Researcher: The surface this nanobody covers on Rad7, a UV-damaged DNA-binding protein from an unclassified Coemansia, runs from a helical patch across strands to a loop carrying a proline and several charges. Numbering is sequential along each chain, with no antibody scheme.

The target is: MAAFFARRNGFTRVDLGRCYMLTDNAVQELVRHSGATLRHLSLNSVDDSLTQNGLLALAGQMFEQCVGGKEPRLAEQTLGCVGLEVLDVSWVRSTTDNVLETVVSQCKRLASISVYGCGSVSAFAPVRPGLKYVGRECDTL

The starting binder is: EVQLVESGGGVVQPGGSLRLSCVASRITFISYMMAWYRQTPGNQRDWLATIIFDTLLHYADSVKGRFTVSRDNAKNTVYLQMNSLRPEDTALYYCRDGVKDYWGQGTLVTVSS

The two are predicted to dock like this:
């Protein structure tokens, strides 16, 4: 998957739903080559293989692979997905308020984030005029 | 301006424990990546521990098993729990925001009998 995104650019709509083998590196390569054009992204049900580090890639922040006993470092910073409008991270259980703070701050065109099944996304998730959370548990009172 | 303020330093006997706190004052969210360092006179700052979000914990080998980093995002606070302290742990301890590259002024820990 990473090699596929590394060989092509200019994607605007990508659906990777249920890609259980999807890795943080695959998302990083998608952002490197198509981040500037990407407007819609679904990672629905990409559960155990995608971590918060992969989600940080949407904000253009990419860490070096950590070597035991050594200080982790930010290997790369880009603008990320500055045009992203729709994000579906439903059932990506690594999604938290903290990672969303970084993603929402950088992805200023985000209008919709689907978070069904993301138990670590709370009422303290970042807010902005024109941004809606879909499927957030605190909203179903 | 954002300020990181360390506290909890003091004098403790070998084998003792201290808990350091780092509070972001004023308006800053504590970034997703926060770290602890220490410095002895005449030496460079040594990295000790990093917390990335609330789940990814990394430690220098010299403190692994003795020190624990944690955070409370609601309080804009990062903690360093230091156990089994040794005289060589005597240093000025700094908190660092690893994303925005801010440092605190440090809190002194002295381990002596």
């Amino acid at each position: 998957m990473a090699a596929f995104f590394a060989r092509r650019n200019g994607f605007t709509r990508v659906d990777l739903g249920r890609c259980y083998m999807l890795t943080d590196n695959a998302v990083q390569e998608l952002v490197r080559h198509s981040g500037a054009t990407l407007r819609h992204l679904s990672l629905n049900s990409v559960d155990d293989s995608l971590t918060q580090n992969g989600l940080l890639a949407l904000a253009g922040q990419m860490f070096e692979q950590c070597v035991g006993g050594k200080e982790p470092r930010l290997a790369e910073q880009t603008l990320g997905c500055v045009g992203l409008e729709v994000l579906d991270v439903s059932w990506v259980r690594s999604t938290t308020d903290n990672v969303l703070e970084t993603v929402v701050s950088q992805c200023k065109r985000l209008a919709s984030i689907s978070v069904y099944g993301c138990g670590s996304v709370s009422a303290f998730a970042p807010v902005r005029p024109g941004l809606k959370y879909v499927g957030r548990e605190c909203d179903t009172l | 301006e954002v300020q990181l303020v360390e506290s909890g330093g003091g004098v403790v006997q070998p084998g003792g424990s201290l808990r350091l706190s780092c509070v972001a004052s004023r308006i800053t969210f504590i970034s997703y990546m926060m770290a602890w360092y220490r410095q002895t006179p005449g030496n460079q700052r040594d990295w000790l521990a990093t917390i990335i979000f609330d789940t990814l914990l990394h430690y220098a080998d010299s403190v692994k098993g003795r020190f624990t980093v944690s955070r409370d995002n609601a309080k804009n606070t990062v903690y360093l729990q230091m156990n089994s302290l040794r005289p060589e742990d005597t240093a000025l301890y700094y908190c660092r925001d690893g994303v925005k590259d801010y440092w605190g002024q440090g809190t002194l820990v002295t381990v002596s009998s």

Modeller: The structures and outcomes here are all computed, so experiments might show something different. Initially, binder F53 rests on the target's helices, Y32 meets target L56, Q61 and F63, and binder M33, W47, T50, I52 and H58 surround target P72. Each design modifies the best so far, called the reference.

Researcher: What does F29Y+F53W+H58N+Y59S do?

Modeller: It ranks about the same, so the start remains the reference. W53 keeps the helical contacts of F53 and adds a hydrogen bond to target N53, while N58 bonds to the target's backbone at G68 and K70. These extra bonds bring no net gain.

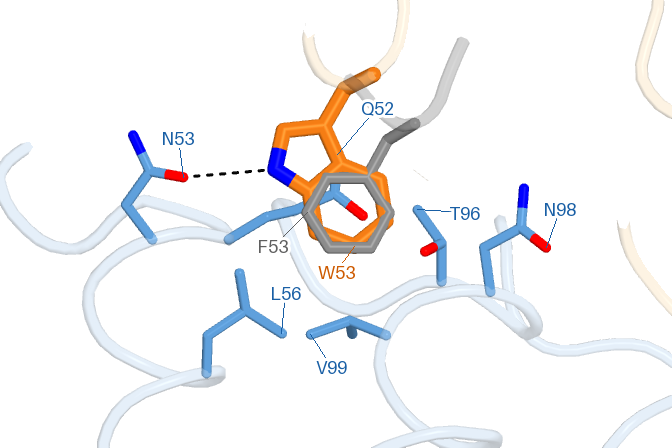
F53W beside target Q52, N53, L56 and N98, with the old side chain gray, the new orange and the target blue. The close-ups each come from a single predicted structure, whose polar contacts are dashed; some don't hold up in repeat predictions, and the text doesn't count them.

Researcher: And F29K?

Modeller: By the model, it is far more likely to bind, and it becomes the reference. In CDR1, F29 only grazes target E101, whereas K29 forms a salt bridge with it. Pairing a positive charge with that helical glutamate probably drives the gain.

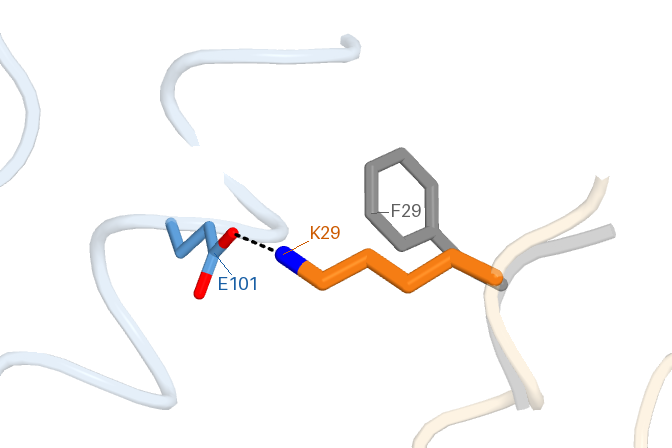
F29K near target E101, with the old binder laid onto the new pose.

Researcher: What about F53T+H58V+G98L?

Modeller: It ranks far worse, with no reliable placement. In CDR2, threonine may be too small to replace the ring covering target Q52, L56, N98 and V99, though the other substitutions could contribute.

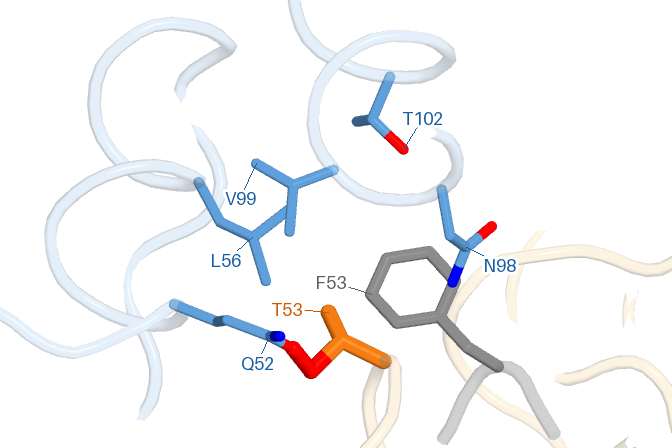
F53T beside target Q52, L56, N98 and V99.

Researcher: How does Y32M+T50I+I52R+L56G fare?

Modeller: It is predicted to destabilize the complex greatly, and its pose is uncertain. Methionine lacks the hydroxyl Y32 can offer target Q61, and arginine brings charge where I52 meets nonpolar target F63 and P72. Either could hurt.

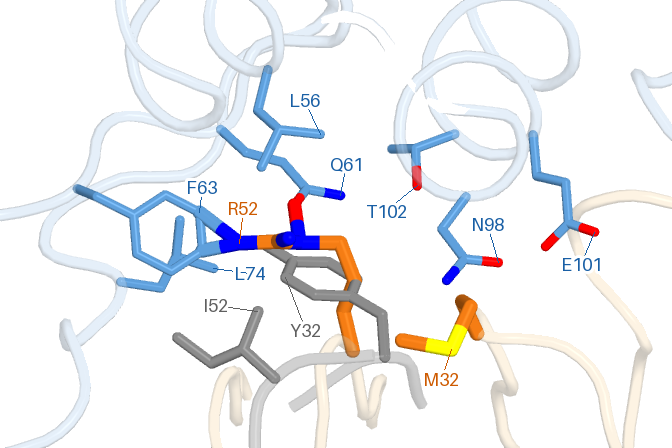
Y32M+I52R near target L56, Q61 and F63.

Researcher: And K29Y+L56D+H58P+Y59A?

Modeller: This ranks worse. Y29 hydrogen-bonds to target D97 and the F124 backbone but gives up the E101 salt bridge, and P58 loses histidine's contact with target P72. The new bonds apparently fail to compensate.

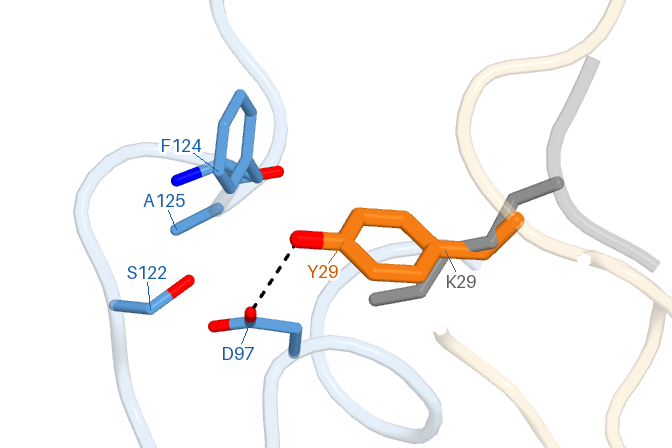
K29Y near target D97 and F124, with the old binder laid onto the new pose.

Researcher: What happens with M33W+T50F+F53E+D54A?

Modeller: The model finds it much less likely to bind and cannot place it confidently. Larger rings at 33 and 50 may crowd target F63 and P72, while E53 puts charge where phenylalanine covers target L56 and V99.

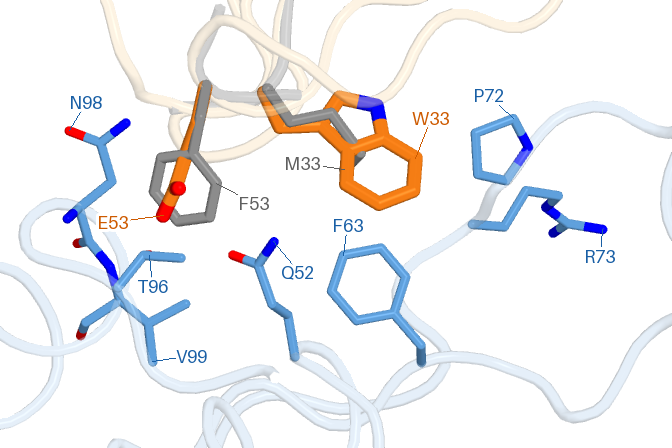
M33W+F53E laid onto the earlier pose, near target Q52, F63, P72 and V99.

Researcher: And M33F+L56N+H58Y?

Modeller: It ranks better, and all three substitutions enter the reference. F33 keeps methionine's contacts with target F63 and L74 and adds P72, plausibly filling that nonpolar patch better. N56 hydrogen-bonds to target Q52, which leucine only brushes, and Y58 stays on target P72. Binder D61 gains a salt bridge to target K70 as binder R96 loses one to target E71. No substitution earns the credit alone.

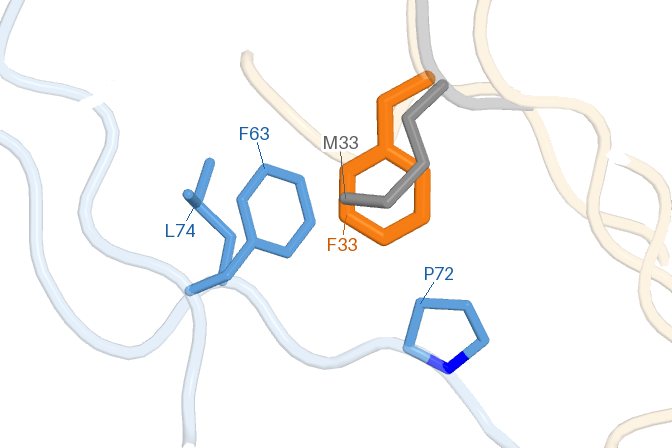
M33F beside target F63, P72 and L74.

Researcher: What does Y32L+F33L+I52V+Y58F give?

Modeller: A far worse ranking, without a dependable pose. The side chains stay hydrophobic but shrink, which may loosen packing around target F63 and P72, and leucine cannot reproduce tyrosine's hydrogen bond to target Q61.

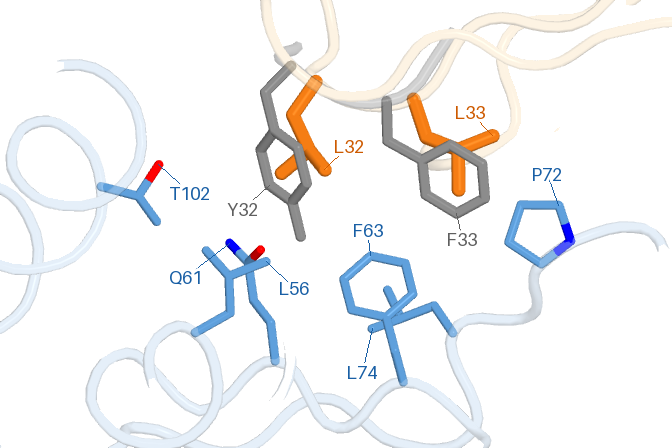
Y32L+F33L near target Q61, F63, P72 and L74.

Researcher: How about F33S+F53G+D54E?

Modeller: It is predicted to destabilize the complex strongly. The binder shifts, and E54 hydrogen-bonds to target Q52, T96 and N98. However, G53 gives up the helical packing and S33 loses target P72 and L74, which probably outweighs those bonds.

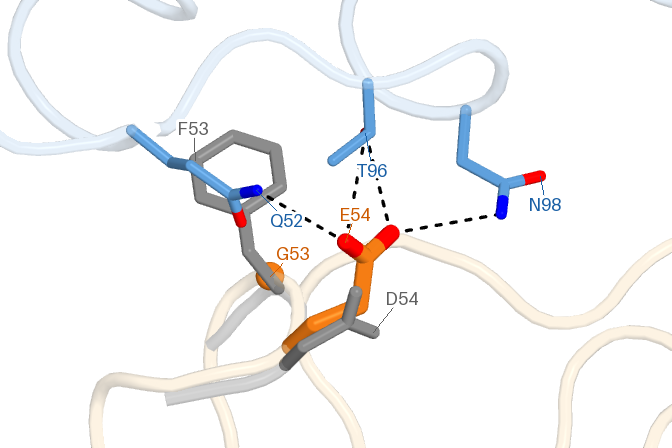
F53G+D54E near target Q52, T96 and N98, with the old binder laid onto the new pose.

Researcher: And F33Y+I52V+F53L?

Modeller: It ranks far worse. L53 keeps phenylalanine's partners, but Y33 trades target L74 for a hydrogen bond to E71, and V52 loses target P72. The pose shifts, suggesting that even conservative changes can together upset this fit.

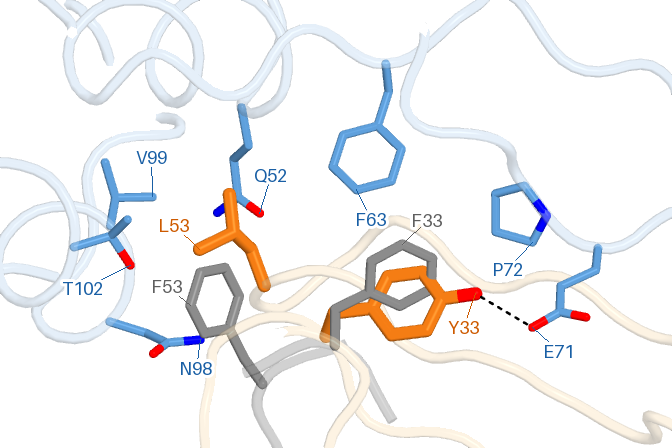
F33Y+F53L near target Q52, F63, E71 and P72.

Researcher: What does Y32N do alone?

Modeller: It makes binding far less likely, by the model. Y32 lies against target Q61 and F63 and hydrogen-bonds to Q61, whereas N32 merely skims target T102. Asparagine seems too short to reach the strand.

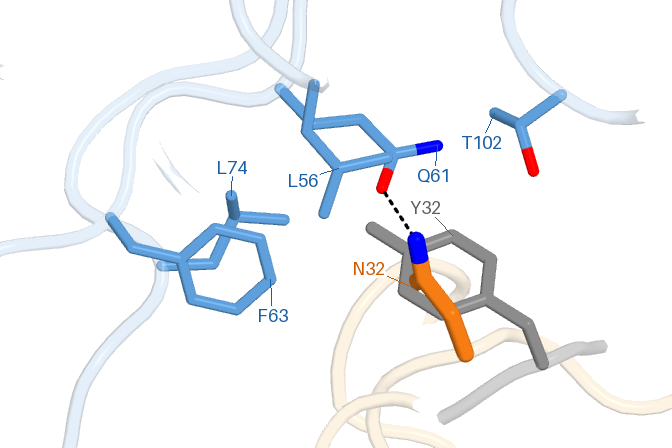
Y32N near target Q61, F63 and T102.

Researcher: And T50P+I52V+F53I?

Modeller: That ranks far worse, and no trustworthy pose emerges. Proline may distort the backbone leading into CDR2, while the smaller V52 and I53 may cover the target's P72 and helices less well.

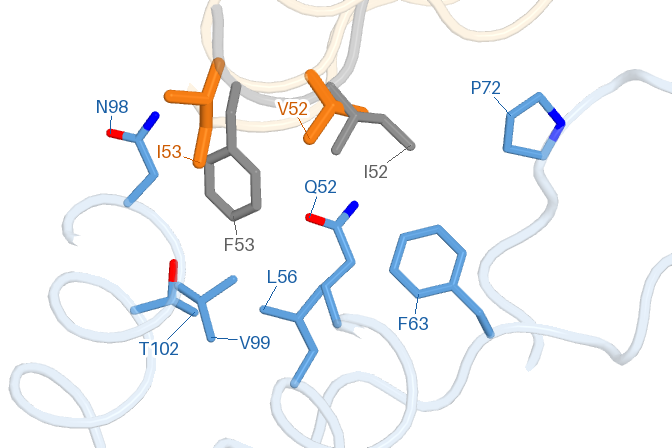
I52V+F53I laid onto the earlier pose, near target L56, F63, P72 and V99.

Researcher: What about T50Y+Y58E+Y59K+V99Q?

Modeller: The prediction is a much less stable complex. In CDR3, Q99 keeps valine's backbone bond to target Q77 and adds a hydrogen bond to Q61. But E58 and I52 lose contact with target P72, so poorer enclosure of that proline is a possible cause.

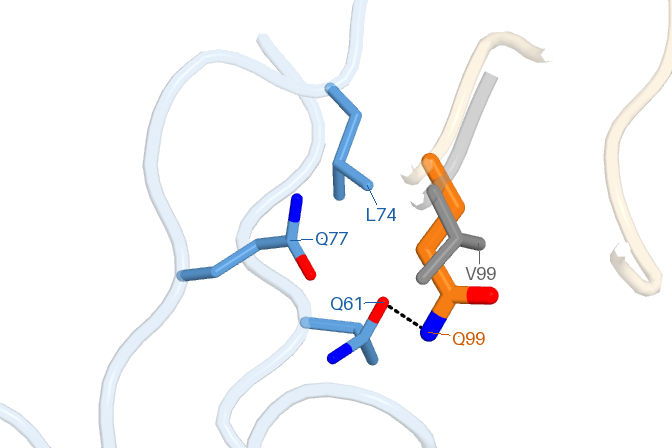
Binder V99Q beside target Q61, L74 and Q77.

Researcher: And Y32N+F53G+G98N+V99I?

Modeller: It ranks better and becomes the reference. In a shifted pose, N32 exchanges tyrosine's strand contacts for target L56 and hydrogen bonds to target N98 and T102. G53 hardly touches the helices, but its neighbors D54 and T55 hydrogen-bond to target Q52. Binder N98 and I99 make only glancing contact. Since Y32N alone ranks far worse, context matters: removing the ring at 53 may let polar residues approach the helices, though no design isolates that effect.

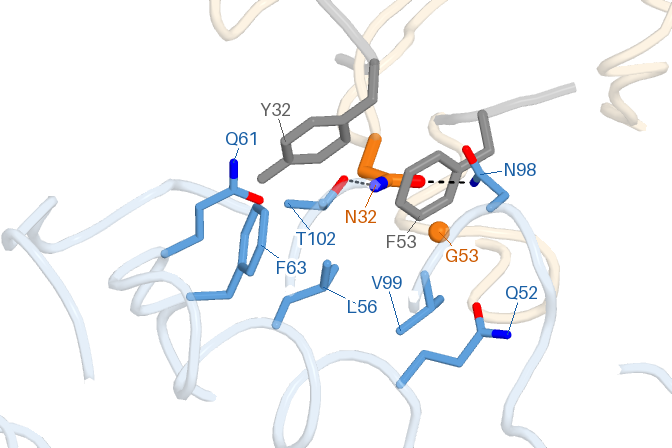
Y32N+F53G near target Q52, L56, N98 and T102.

Researcher: How does N32W+Y59E+I99L compare?

Modeller: It is less likely to bind, by the model. W32 lies against target L56, Q61, F63 and L74 but lacks asparagine's hydrogen bonds, which may matter more in this pose. Binder positions 59 and 99 stay peripheral.

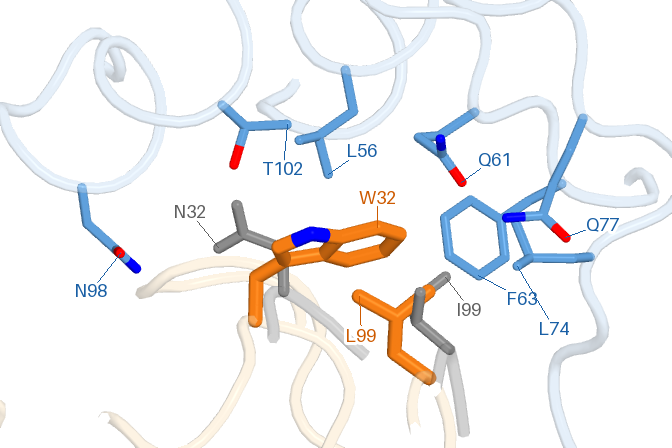
N32W+I99L near target L56, Q61, F63 and L74.

Researcher: And D54L+N56V+Y58G?

Modeller: It ranks far worse and cannot be placed reliably. In the reference, D54 hydrogen-bonds to target Q52, T96 and N98, binder N56 to target T51 and N53, and Y58 to target N53. None of the new side chains can form such bonds, a likely explanation.

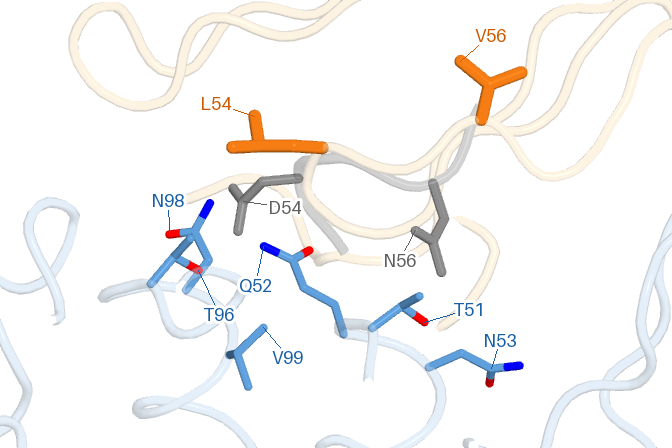
D54L+N56V near target T51, Q52, N53, T96 and N98.

Researcher: What does G53F+D54G+T55Q do?

Modeller: It is predicted to destabilize the complex substantially. F53 regains target L56, N98 and V99, but positions 54 and 55 lose their hydrogen bonds, and N32 loses its bond to target N98. The restored packing appears unable to replace that network.

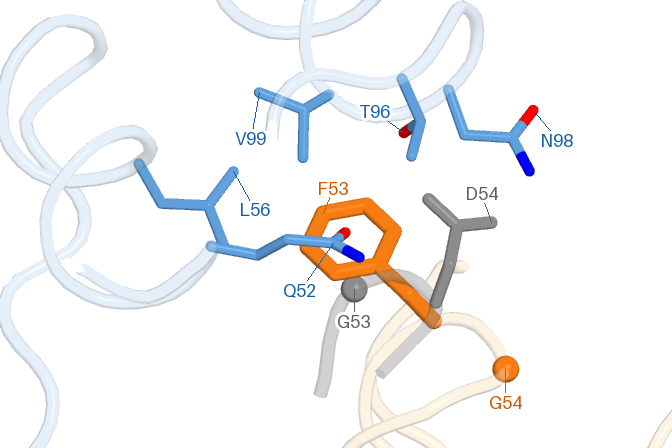
G53F+D54G near target Q52, L56, T96 and N98.

Researcher: And I52T+D54R+Y59G?

Modeller: Binding is far less likely by the model, with the pose unresolved. Long, positive arginine probably fits poorly where D54 sits among target Q52, T96 and N98, and threonine offers target F63 and P72 less nonpolar surface than isoleucine.

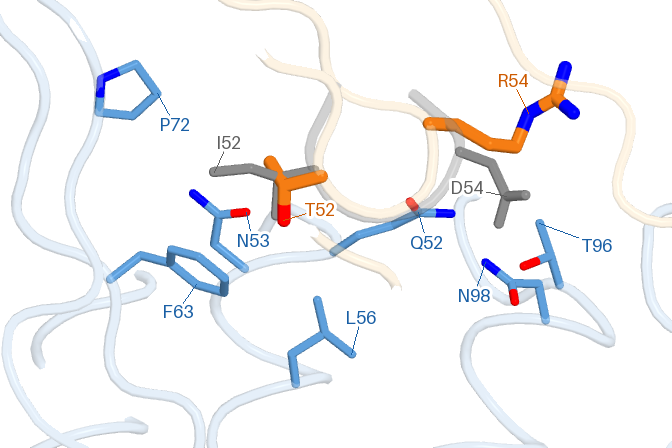
I52T+D54R laid onto the earlier pose, near target Q52, F63, P72 and T96.

Researcher: Which design is best overall?

Modeller: The one carrying F29K+Y32N+M33F+F53G+L56N+H58Y+G98N+V99I, which ranks far better than the start and has a confidently predicted interface.

Its sequence is: EVQLVESGGGVVQPGGSLRLSCVASRITKISNFMAWYRQTPGNQRDWLATIIGDTNLYYADSVKGRFTVSRDNAKNTVYLQMNSLRPEDTALYYCRDNIKDYWGQGTLVTVSS

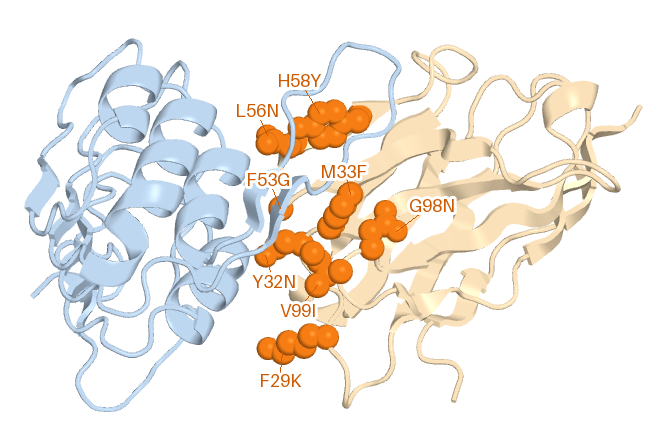
The final complex, with the target pale blue, the binder pale orange and side chains that differ from the start as orange spheres.

Researcher: What does this target want from a binder?

Modeller: The predictions favor close nonpolar packing around target P72, supplied by binder F33, W47, T50, I52 and Y58, with F33 and I52 also covering target F63 and framework Y37 bonding to target E71. On and beside the helices, they favor hydrogen bonds from short polar side chains, binder N32, D54, T55 and N56, together with glycine at 53. Lysine at 29 is strongly favored when introduced, although its salt bridge is not among the final contacts.

Designs that shrink binder 33 or 52, put charge at 52 or 53, or strip the hydrogen bonds from 54 to 56 rank far worse, though always with several substitutions at once. Positions 32 and 53 appear best chosen together: tyrosine is favored over asparagine alongside F53, while asparagine suits the pose with G53.